# Substitutions in an antibody Fv against a bacterial acyl-CoA thioester hydrolase

The target is a bacterial acyl-CoA thioester hydrolase, or possibly one domain of it: MEIWKHKIQYYETDKMGVTHHSNYIRWMEEARVDFMEKIGWSYTVLEENGIISPVTSIECKYVAGTTFAETISVETTIEELKNVKVRINYVMKNEEGKIVCKGASEHCFLDSNGTFISIAKKFPGFYEALSRSMEKED

The starting binder is an antibody Fv: VH: QVQLQESGPGLVKPSETLSLTCTVSGFSVTSYYLHWVRQAPGKGLEWLGVIRRSGSTSYNTPFTSRLTISVDTSKNQFSLKLSSVTAADTAVYYCARERSFAFDHWGQGTLVTVSS VL: EIVLTQSPDFQSVTPKEKVTITCRASQSVSELLHWYQQKPDQSPKLLIKHAKTLESGIPSRFSGSGSGTDFTLTINSLEAEDAATYYCQQSYSYPLTFGQGTKLEIK

Co-folded model of the target and the binder:
Amino acid sequence: MEIWKHKIQYYETDKMGVTHHSNYIRWMEEARVDFMEKIGWSYTVLEENGIISPVTSIECKYVAGTTFAETISVETTIEELKNVKVRINYVMKNEEGKIVCKGASEHCFLDSNGTFISIAKKFPGFYEALSRSMEKED
Amino acid sequence: QVQLQESGPGLVKPSETLSLTCTVSGFSVTSYYLHWVRQAPGKGLEWLGVIRRSGSTSYNTPFTSRLTISVDTSKNQFSLKLSSVTAADTAVYYCARERSFAFDHWGQGTLVTVSS
Amino acid sequence: EIVLTQSPDFQSVTPKEKVTITCRASQSVSELLHWYQQKPDQSPKLLIKHAKTLESGIPSRFSGSGSGTDFTLTINSLEAEDAATYYCQQSYSYPLTFGQGTKLEIK
Repeated sequence: MEIWKHKIQYYETDKMGVTHHSNYIRWMEEARVDFMEKIGWSYTVLEENGIISPVTSIECKYVAGTTFAETISVETTIEELKNVKVRINYVMKNEEGKIVCKGASEHCFLDSNGTFISIAKKFPGFYEALSRSMEKED
Repeated sequence: QVQLQESGPGLVKPSETLSLTCTVSGFSVTSYYLHWVRQAPGKGLEWLGVIRRSGSTSYNTPFTSRLTISVDTSKNQFSLKLSSVTAADTAVYYCARERSFAFDHWGQGTLVTVSS
Repeated sequence: EIVLTQSPDFQSVTPKEKVTITCRASQSVSELLHWYQQKPDQSPKLLIKHAKTLESGIPSRFSGSGSGTDFTLTINSLEAEDAATYYCQQSYSYPLTFGQGTKLEIK
């Protein structure tokens, strides 16, 4: 589990002073970028190795509202890892530890020709880092 | 509760094989990366190796020719075998579970003495 | 192989003082550095994961900081039960390695 923190900005709120729902998706991306960097496989490293990882789906469940100047913590984990795809889980909490949003994204792995690649076979170090990032509930 | 427990002989003769078993409860041996770590008397911690969820292994360089880590899914156990032991292999041996890169649960440790 | 060097090797400390232990890695380990406490005749216990995240059930007087090569474990108000040996450990690359340990004793 990797944690990324974000202080909510004024421009992220709507006319009612509440965080616009689209920003939670942007925060998932920022948390994912941070997560990939921390495990040693940044998107820059992926690009250097010819790995393209498009988003194939995004899910958000909005649990509670947030507003300007609040700080949220985004907890990123690998929920499921397959040969050619990964499912990533995001739990967003306020400063009190209360869940405000639950998210998920799915990604596949392609080479520069758009062909699916098995990261377990072609990039075992990347597969290892993702596998070690998986958490199981006790 | 998550628990790990090492078991095996406390005394092993030189040149023989040290054999230990880690019995786990509260989780499946197939769901986590599982490690062996040892500590010589009065010394620091030394990582020996890992068995992955897939059953594949990686060993610390000095042990690649002597160490075997294996899993028994039916008994929910994983094991260490260290061949051709010497007095330098006298240590407390720990099994440990990895969760998100860190060793979140450890066994109590078992002392193995290599002596004639 | 990534070498972790702790400082100091040993420290004698009075209760309620602030204690700082450092861990220096021979190359970057990102934030994949963890701290363990080992009391005499006990197994190691995870205190801090990912450089600065406190493990569940660990007292808040423990904190961690750092990234890359330089890491710090802090005990803000030492208690007698904190007498132990402390180890840093990196999980960035195989082989996994530990620091040599820092022994804390109570005066």

Numbering is sequential along each chain and follows no antibody scheme. Binder residues carry the label VH or VL, and unlabelled residues belong to the target. All the complexes are computed models, so both structures and binding outcomes are predictions rather than measurements.

## The site

The site brings together the target's N-terminal M1 and E2, a helix and loop from E37 to W41, and a C-terminal helix carrying E128, S131 and R132. That helix runs into a largely acidic tail, M134 to D138.

In the starting design, VH Y33, VH R52 and VL Y94 gather around E128, while VH R53 hydrogen-bonds to S131. VH E98 forms a salt bridge with R132, and VH F101 lies against I39, A129, R132 and S133. The tail meets VH Y32, VH R97, VH R99 and VH S100, and the VL loops cover K38 to G40.

## Mutant 1: VH Y32->N, VH R53->I, VL E31->R

With these substitutions, the model rates the Fv far less likely to bind than the starting design. Originally VH Y32 hydrogen-bonds to the K136 backbone and D138, VH R53 bonds to S131, and VL E31 pairs with K38. The mutant cannot be placed reliably, but isoleucine has no side-chain hydrogen bonds to offer, and arginine would face K38 with a like charge. The starting design stays.

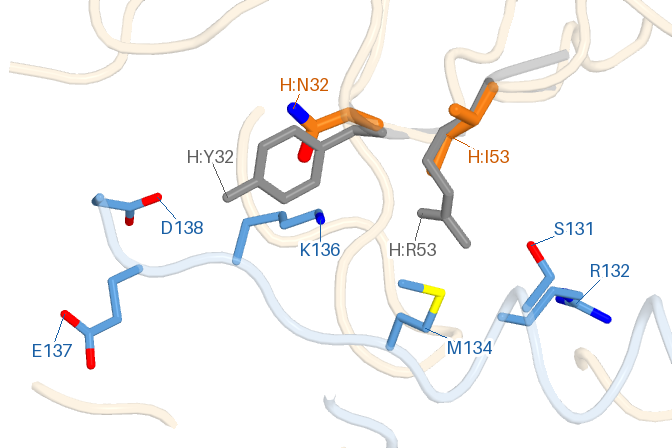
VH R53->I and VH Y32->N are overlaid on the earlier pose near S131, M134, K136 and D138, with old side chains gray, new ones orange and target residues blue. Here and below, any dashes link polar atoms that lie close in one sampled model; the description keeps to bonds found in a majority of the models.

## Mutant 2: VH Y32->E, VH R53->V, VL S30->W

Predicted binding becomes much less likely with this set, which is dropped. No dependable structure emerges, so the reasons are inferred. Glutamate may repel D138, valine cannot replace arginine's bonds to S131, and tryptophan may crowd the spot where the small VL S30 bonds to the K38 backbone.

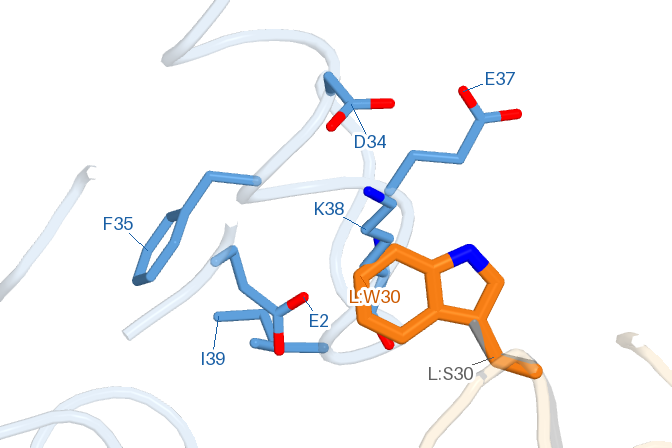
VL S30->W is superimposed on the earlier pose beside E37, K38 and I39.

## Mutant 3: VH S28->P, VH Y32->R, VH S100->K

This combination is also far less likely to bind than the start, by the model, and its placement is uncertain. VH S28 has no lasting target contact, though proline could reshape CDR-H1. VH S100 bonds to the M1 backbone and E135, where a long lysine may fit poorly. Neither effect can be separated from the loss of the tyrosine beside K136.

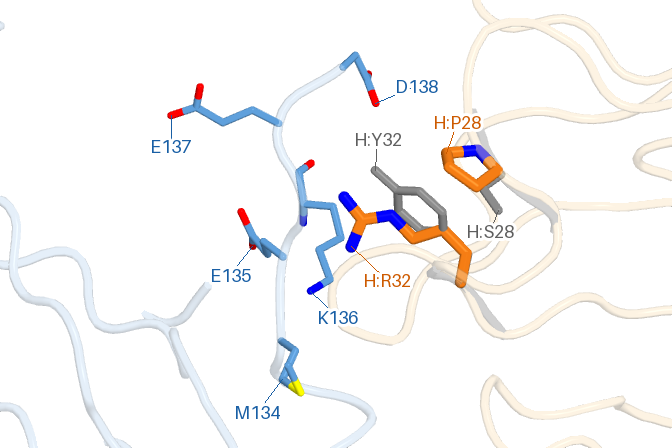
VH Y32->R and VH S28->P are laid onto the earlier pose along the tail from M134 to D138.

## Mutant 4: VH Y32->R

Made alone, VH Y32->R leaves the starting design less likely to bind in the model, and it is not kept. The tyrosine rests against K136 and bonds to its backbone and to D138, whereas arginine forms a salt bridge with E135. D138 also loses its contacts with VH V2, VH R97 and VH R99. In this setting, the new charge pair apparently fails to repay a looser hold on the end of the tail.

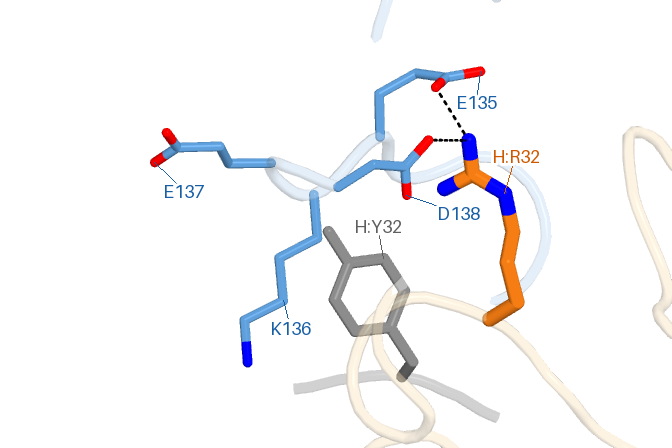
VH Y32->R is shown with E135, K136, E137 and D138.

## Mutant 5: VH Y32->H, VH R53->S, VH S100->H

The model finds this mutant much less likely to bind, so the start remains the best design so far. Its contacts cannot be assigned with confidence. Serine is probably too short to reach S131 and M134 as VH R53 does, and the histidines may not reproduce the original hydrogen bonds to the tail and M1.

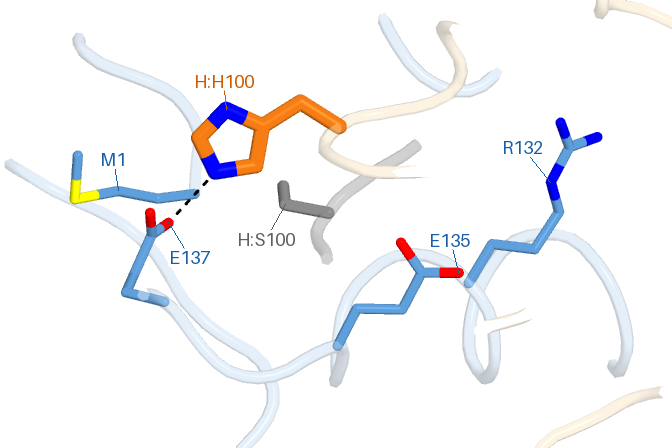
VH S100->H appears among M1, R132, E135 and E137.

## Mutant 6: VL T53->I, VL Y92->M, VL Y94->F

Together these substitutions make the Fv more likely to bind, by the model, and all three are carried forward. VL F94 gives up the tyrosine's hydrogen bond to E128 but lies against both E128 and R132, plausibly along the carbon portions of their side chains. VL M92 keeps the contact with G40. VL T53 only grazes I3, and its replacement has no stable partner.

Elsewhere, VH R99 gains a salt bridge with E137, while D138 loses contacts with VH V2, VH Y32 and VH R97. No single substitution can be credited with the gain.

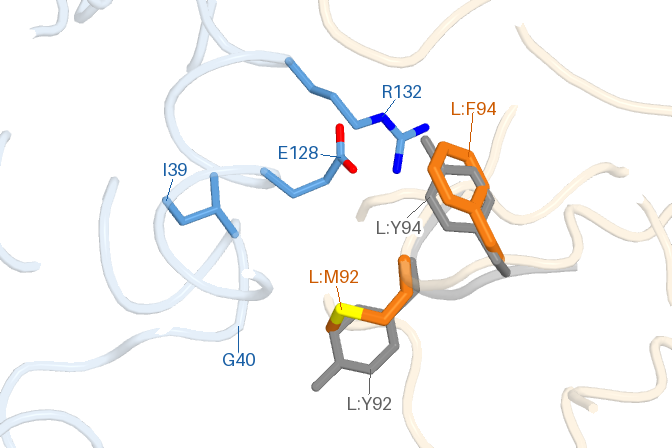
VL Y94->F and VL Y92->M are shown with I39, G40, E128 and R132.

## Mutant 7: VH S31->E, VH R53->D, VH E98->Q

Against the best design so far, now mutant 6, binding is predicted to be far less likely. There is no reliable pose to inspect. VH S31 only brushes K136 and D138, but acids there and in place of VH R53 could repel the acidic tail. Glutamine also removes the charge that pairs VH E98 with R132.

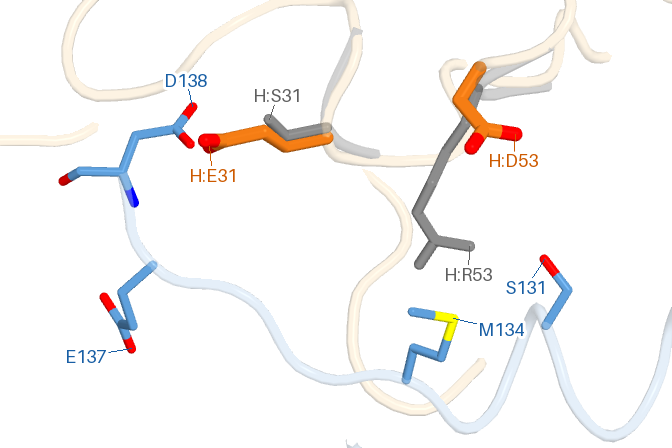
VH R53->D and VH S31->E are overlaid on the earlier pose near S131, M134, E137 and D138.

## Mutant 8: VH S31->N, VH E98->T, VL E31->M

This set makes binding much less likely in the model and yields no trustworthy complex. In mutant 6, VH S31 and VL E31 make only glancing contacts, with the tail and K38 respectively. The lost salt bridge between VH E98 and R132 is therefore the leading suspect, although this mutant does not isolate it.

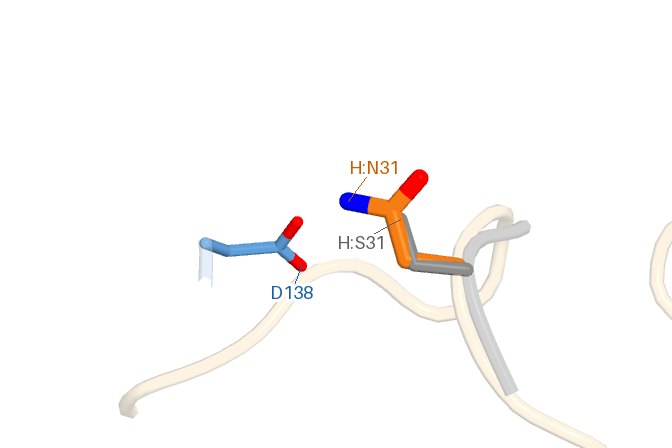
VH S31->N is placed on the earlier pose beside D138.

## Mutant 9: VL L32->D, VL F94->N

The computed likelihood of binding falls sharply with this pair. VL L32 normally lies against I39, and VL F94 against E128 and R132. The new contacts are unknown, but small polar side chains would supply less packing surface, and aspartate would put a charge beside the hydrophobic I39.

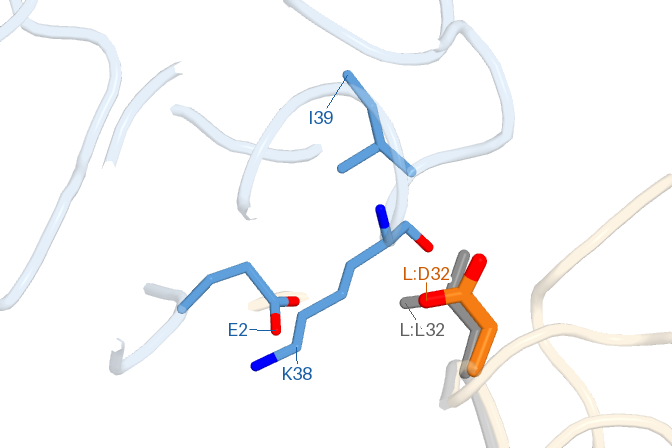
VL L32->D is superimposed on the earlier pose with E2, K38 and I39.

## Mutant 10: VL F94->R

VL F94->R alone is far less likely to bind, by the model, and mutant 6 stays in place. Arginine might seem a good partner for E128, but the ring it replaces also touches R132. With no settled pose, repulsion from R132 and loss of the ring's packing remain plausible explanations only.

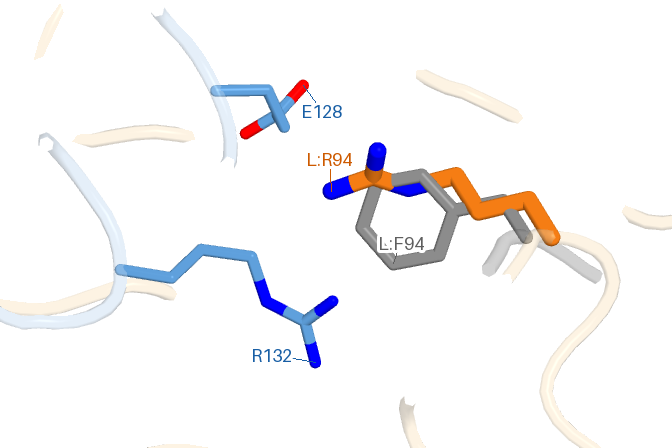
VL F94->R is laid onto the earlier pose next to E128 and R132.

## Mutant 11: VH R99->F, VL E31->Q

The model judges this pair more likely to bind than mutant 6, making it the best design so far. VH F99 trades the arginine's salt bridge with E137 for packing against M1, a suitable nonpolar partner for a ring. VL Q31 remains peripheral, skimming E37 and K38.

Nearby hydrogen bonds rearrange. VH S31 gains one to the E137 backbone, and VH S100 switches from the M1 backbone to E2, while VH Y32 and VH Y33 lose theirs to K136 and S131 respectively. The contacts suggest that the phenylalanine matters more, but neither substitution is tested alone.

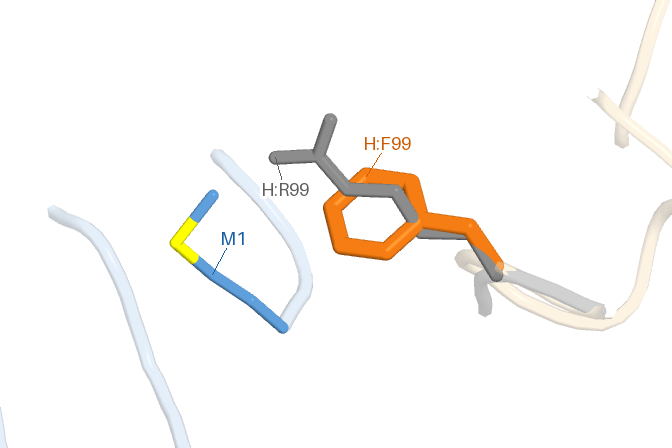
VH R99->F is shown beside M1, with the old binder laid onto the new pose.

## Mutant 12: VL F94->R

Repeated on mutant 11, VL F94->R again makes predicted binding far less likely and is discarded. The ring's contacts with E128 and R132 are removed, and no credible arrangement replaces them. The same result in both backgrounds suggests a local mismatch with arginine.

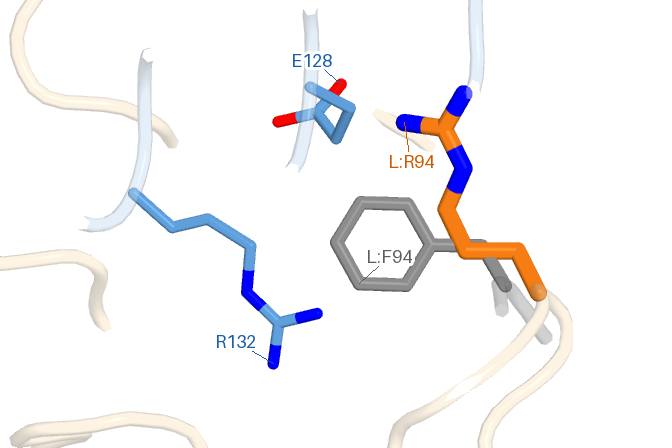
VL F94->R is overlaid on the preceding design's pose with E128 and R132.

## Mutant 13: VH S100->Q, VL Q31->A, VL F94->Y

By the model, this mutant is much less likely to bind than mutant 11. The Fv adopts a different pose. VH Q100 lies against H20, whereas the serine bonds to E2, and VL A31 loses the light touch on E37 and K38. VL Y94 meets E29 instead of E128 and R132. Since tyrosine at this position is compatible with the original site in the starting design, its return does not readily explain the move.

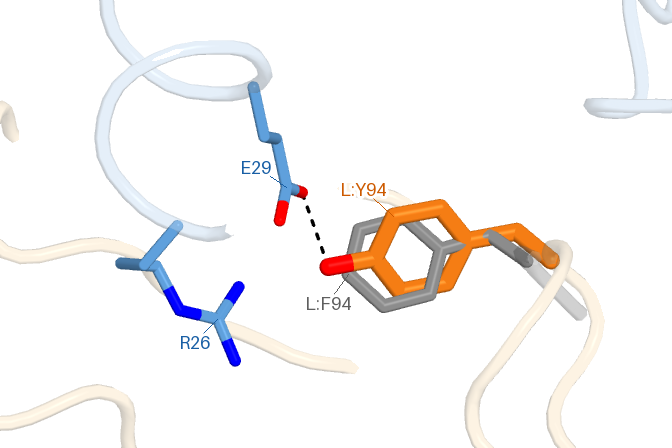
VL F94->Y appears near R26 and E29, with the old binder laid onto the new pose.

## Mutant 14: VH R52->K, VH F101->I, VL F94->L

These substitutions preserve charge or hydrophobicity, yet the modelled Fv is far less likely to bind. VH R52 normally pairs with E128, VH F101 lies against I39, A129 and R132, and VL F94 covers E128 and R132. The mutant's pose is unresolved, but the result suggests that side-chain shape and reach matter at one or more of these positions.

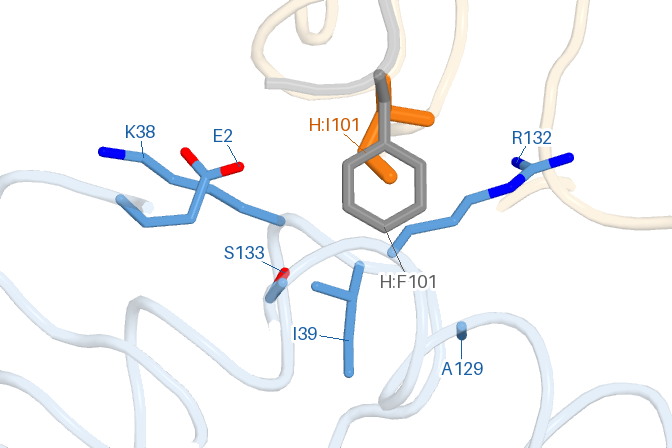
VH F101->I is shown among I39, A129, R132 and S133.

## Mutant 15: VH E98->Q

VH E98->Q by itself makes binding much less likely in the model, leaving mutant 11 as the best design so far. Glutamine is close to glutamate in size but cannot form the salt bridge with R132, and the Fv no longer has a well-defined placement. The charge therefore seems important, which also fits mutants 7 and 8.

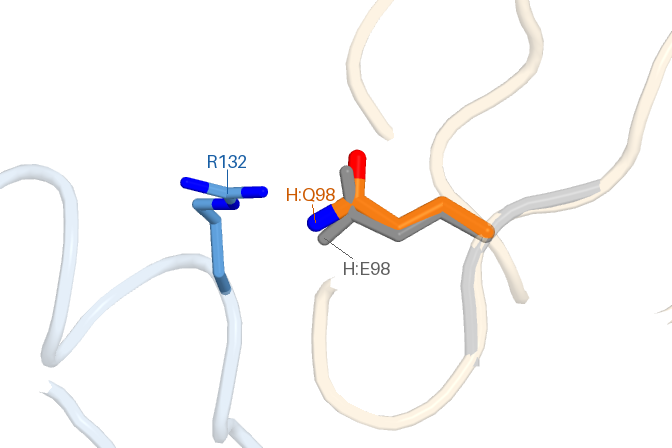
VH E98->Q is superimposed on the earlier pose beside R132.

## Mutant 16: VH Y32->R

Introduced into mutant 11, VH Y32->R makes the Fv more likely to bind, by the model, and is kept. Here the tyrosine merely rests against K136, while arginine bonds to the K136 backbone and forms a salt bridge with D138. VH R97 regains D138, VH Y33 regains its bond to S131, and VH F99 adds contact with E135. VH S31 loses its bond to E137.

Compare mutant 4, where the same substitution displaces a well-connected tyrosine and pairs with E135. There is now less to lose, and the removal of VH R99 may leave room for another positive charge near the tail.

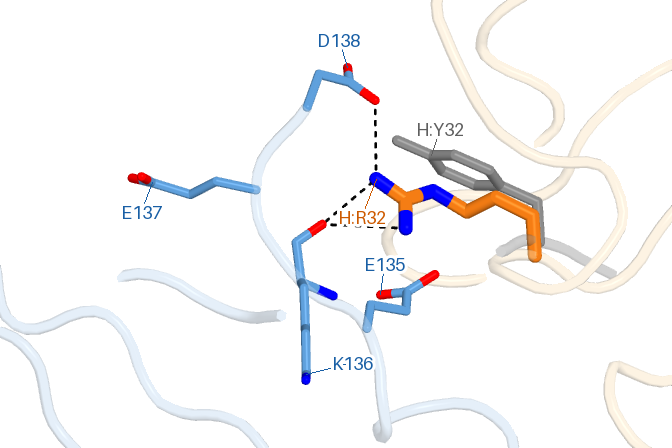
VH Y32->R is shown alongside E135, K136, E137 and D138.

## Mutant 17: VH F99->R, VL M92->Y

Restoring these two starting residues makes predicted binding far less likely than for mutant 16, so neither is retained. VH R99 pairs with E135 but gives up the packing against M1, and VL Y92 only grazes G40. VH R32 also engages E135 and loses its bond to the K136 backbone, while VH S100 lets go of E2. A new bond from VL S30 to the E37 backbone apparently does not compensate. The echo of mutant 4 suggests that VH R32 works better beside VH F99, though the VL change may contribute too.

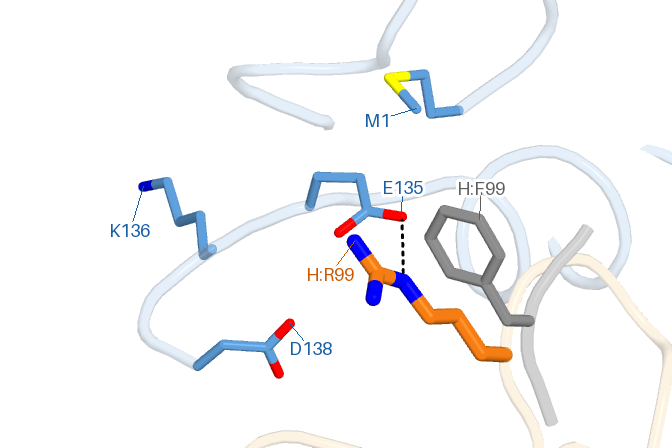
VH F99->R appears with M1, E135, K136 and D138.

## The resulting design

Mutant 16 is the best overall and is predicted to be far more likely to bind than the start, with a confidently modelled interface. It carries VH Y32->R, VH R99->F, VL E31->Q, VL T53->I, VL Y92->M and VL Y94->F.

Its sequence is: VH: QVQLQESGPGLVKPSETLSLTCTVSGFSVTSRYLHWVRQAPGKGLEWLGVIRRSGSTSYNTPFTSRLTISVDTSKNQFSLKLSSVTAADTAVYYCAREFSFAFDHWGQGTLVTVSS VL: EIVLTQSPDFQSVTPKEKVTITCRASQSVSQLLHWYQQKPDQSPKLLIKHAKILESGIPSRFSGSGSGTDFTLTINSLEAEDAATYYCQQSMSFPLTFGQGTKLEIK

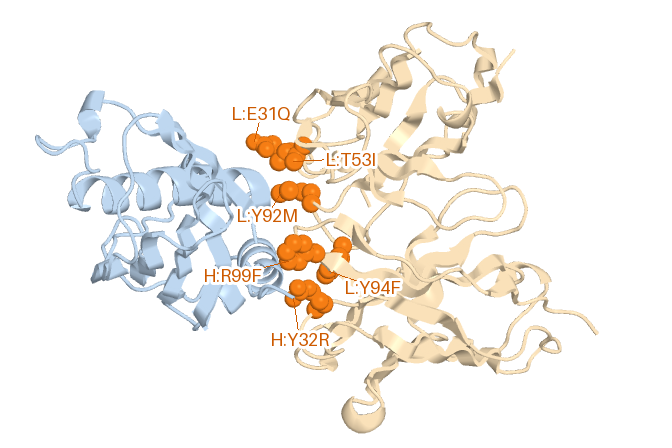
The whole final complex shows the target in pale blue and the binder in pale orange, with side chains that differ from the start as orange spheres.

## What this target wants from a binder

The predictions favor a close fit around the helix bearing E128 and R132. Single substitutions give the clearest support for a negative charge at VH E98 and for the ring of VL F94 over arginine. VH Y33, VH R52 and VH R53 supply polar contacts to E128 and S131, while VH F101, VL L32 and VL M92 offer nonpolar surface to I39 and G40. The evidence for these comes only from contacts or combined substitutions.

At the target's termini, the predictions favor an aromatic VH F99 against M1, a small polar VH S100 near E2, and positive VH R32 and VH R97 at D138. The benefit of VH R32 depends on its background and appears here only alongside VH F99.

They disfavor neutralizing VH E98 or replacing VL F94 with arginine. With less certainty about the individual causes, they also argue against shortening VH R53, enlarging VH S100, adding acids near the tail, and putting a charge beside I39.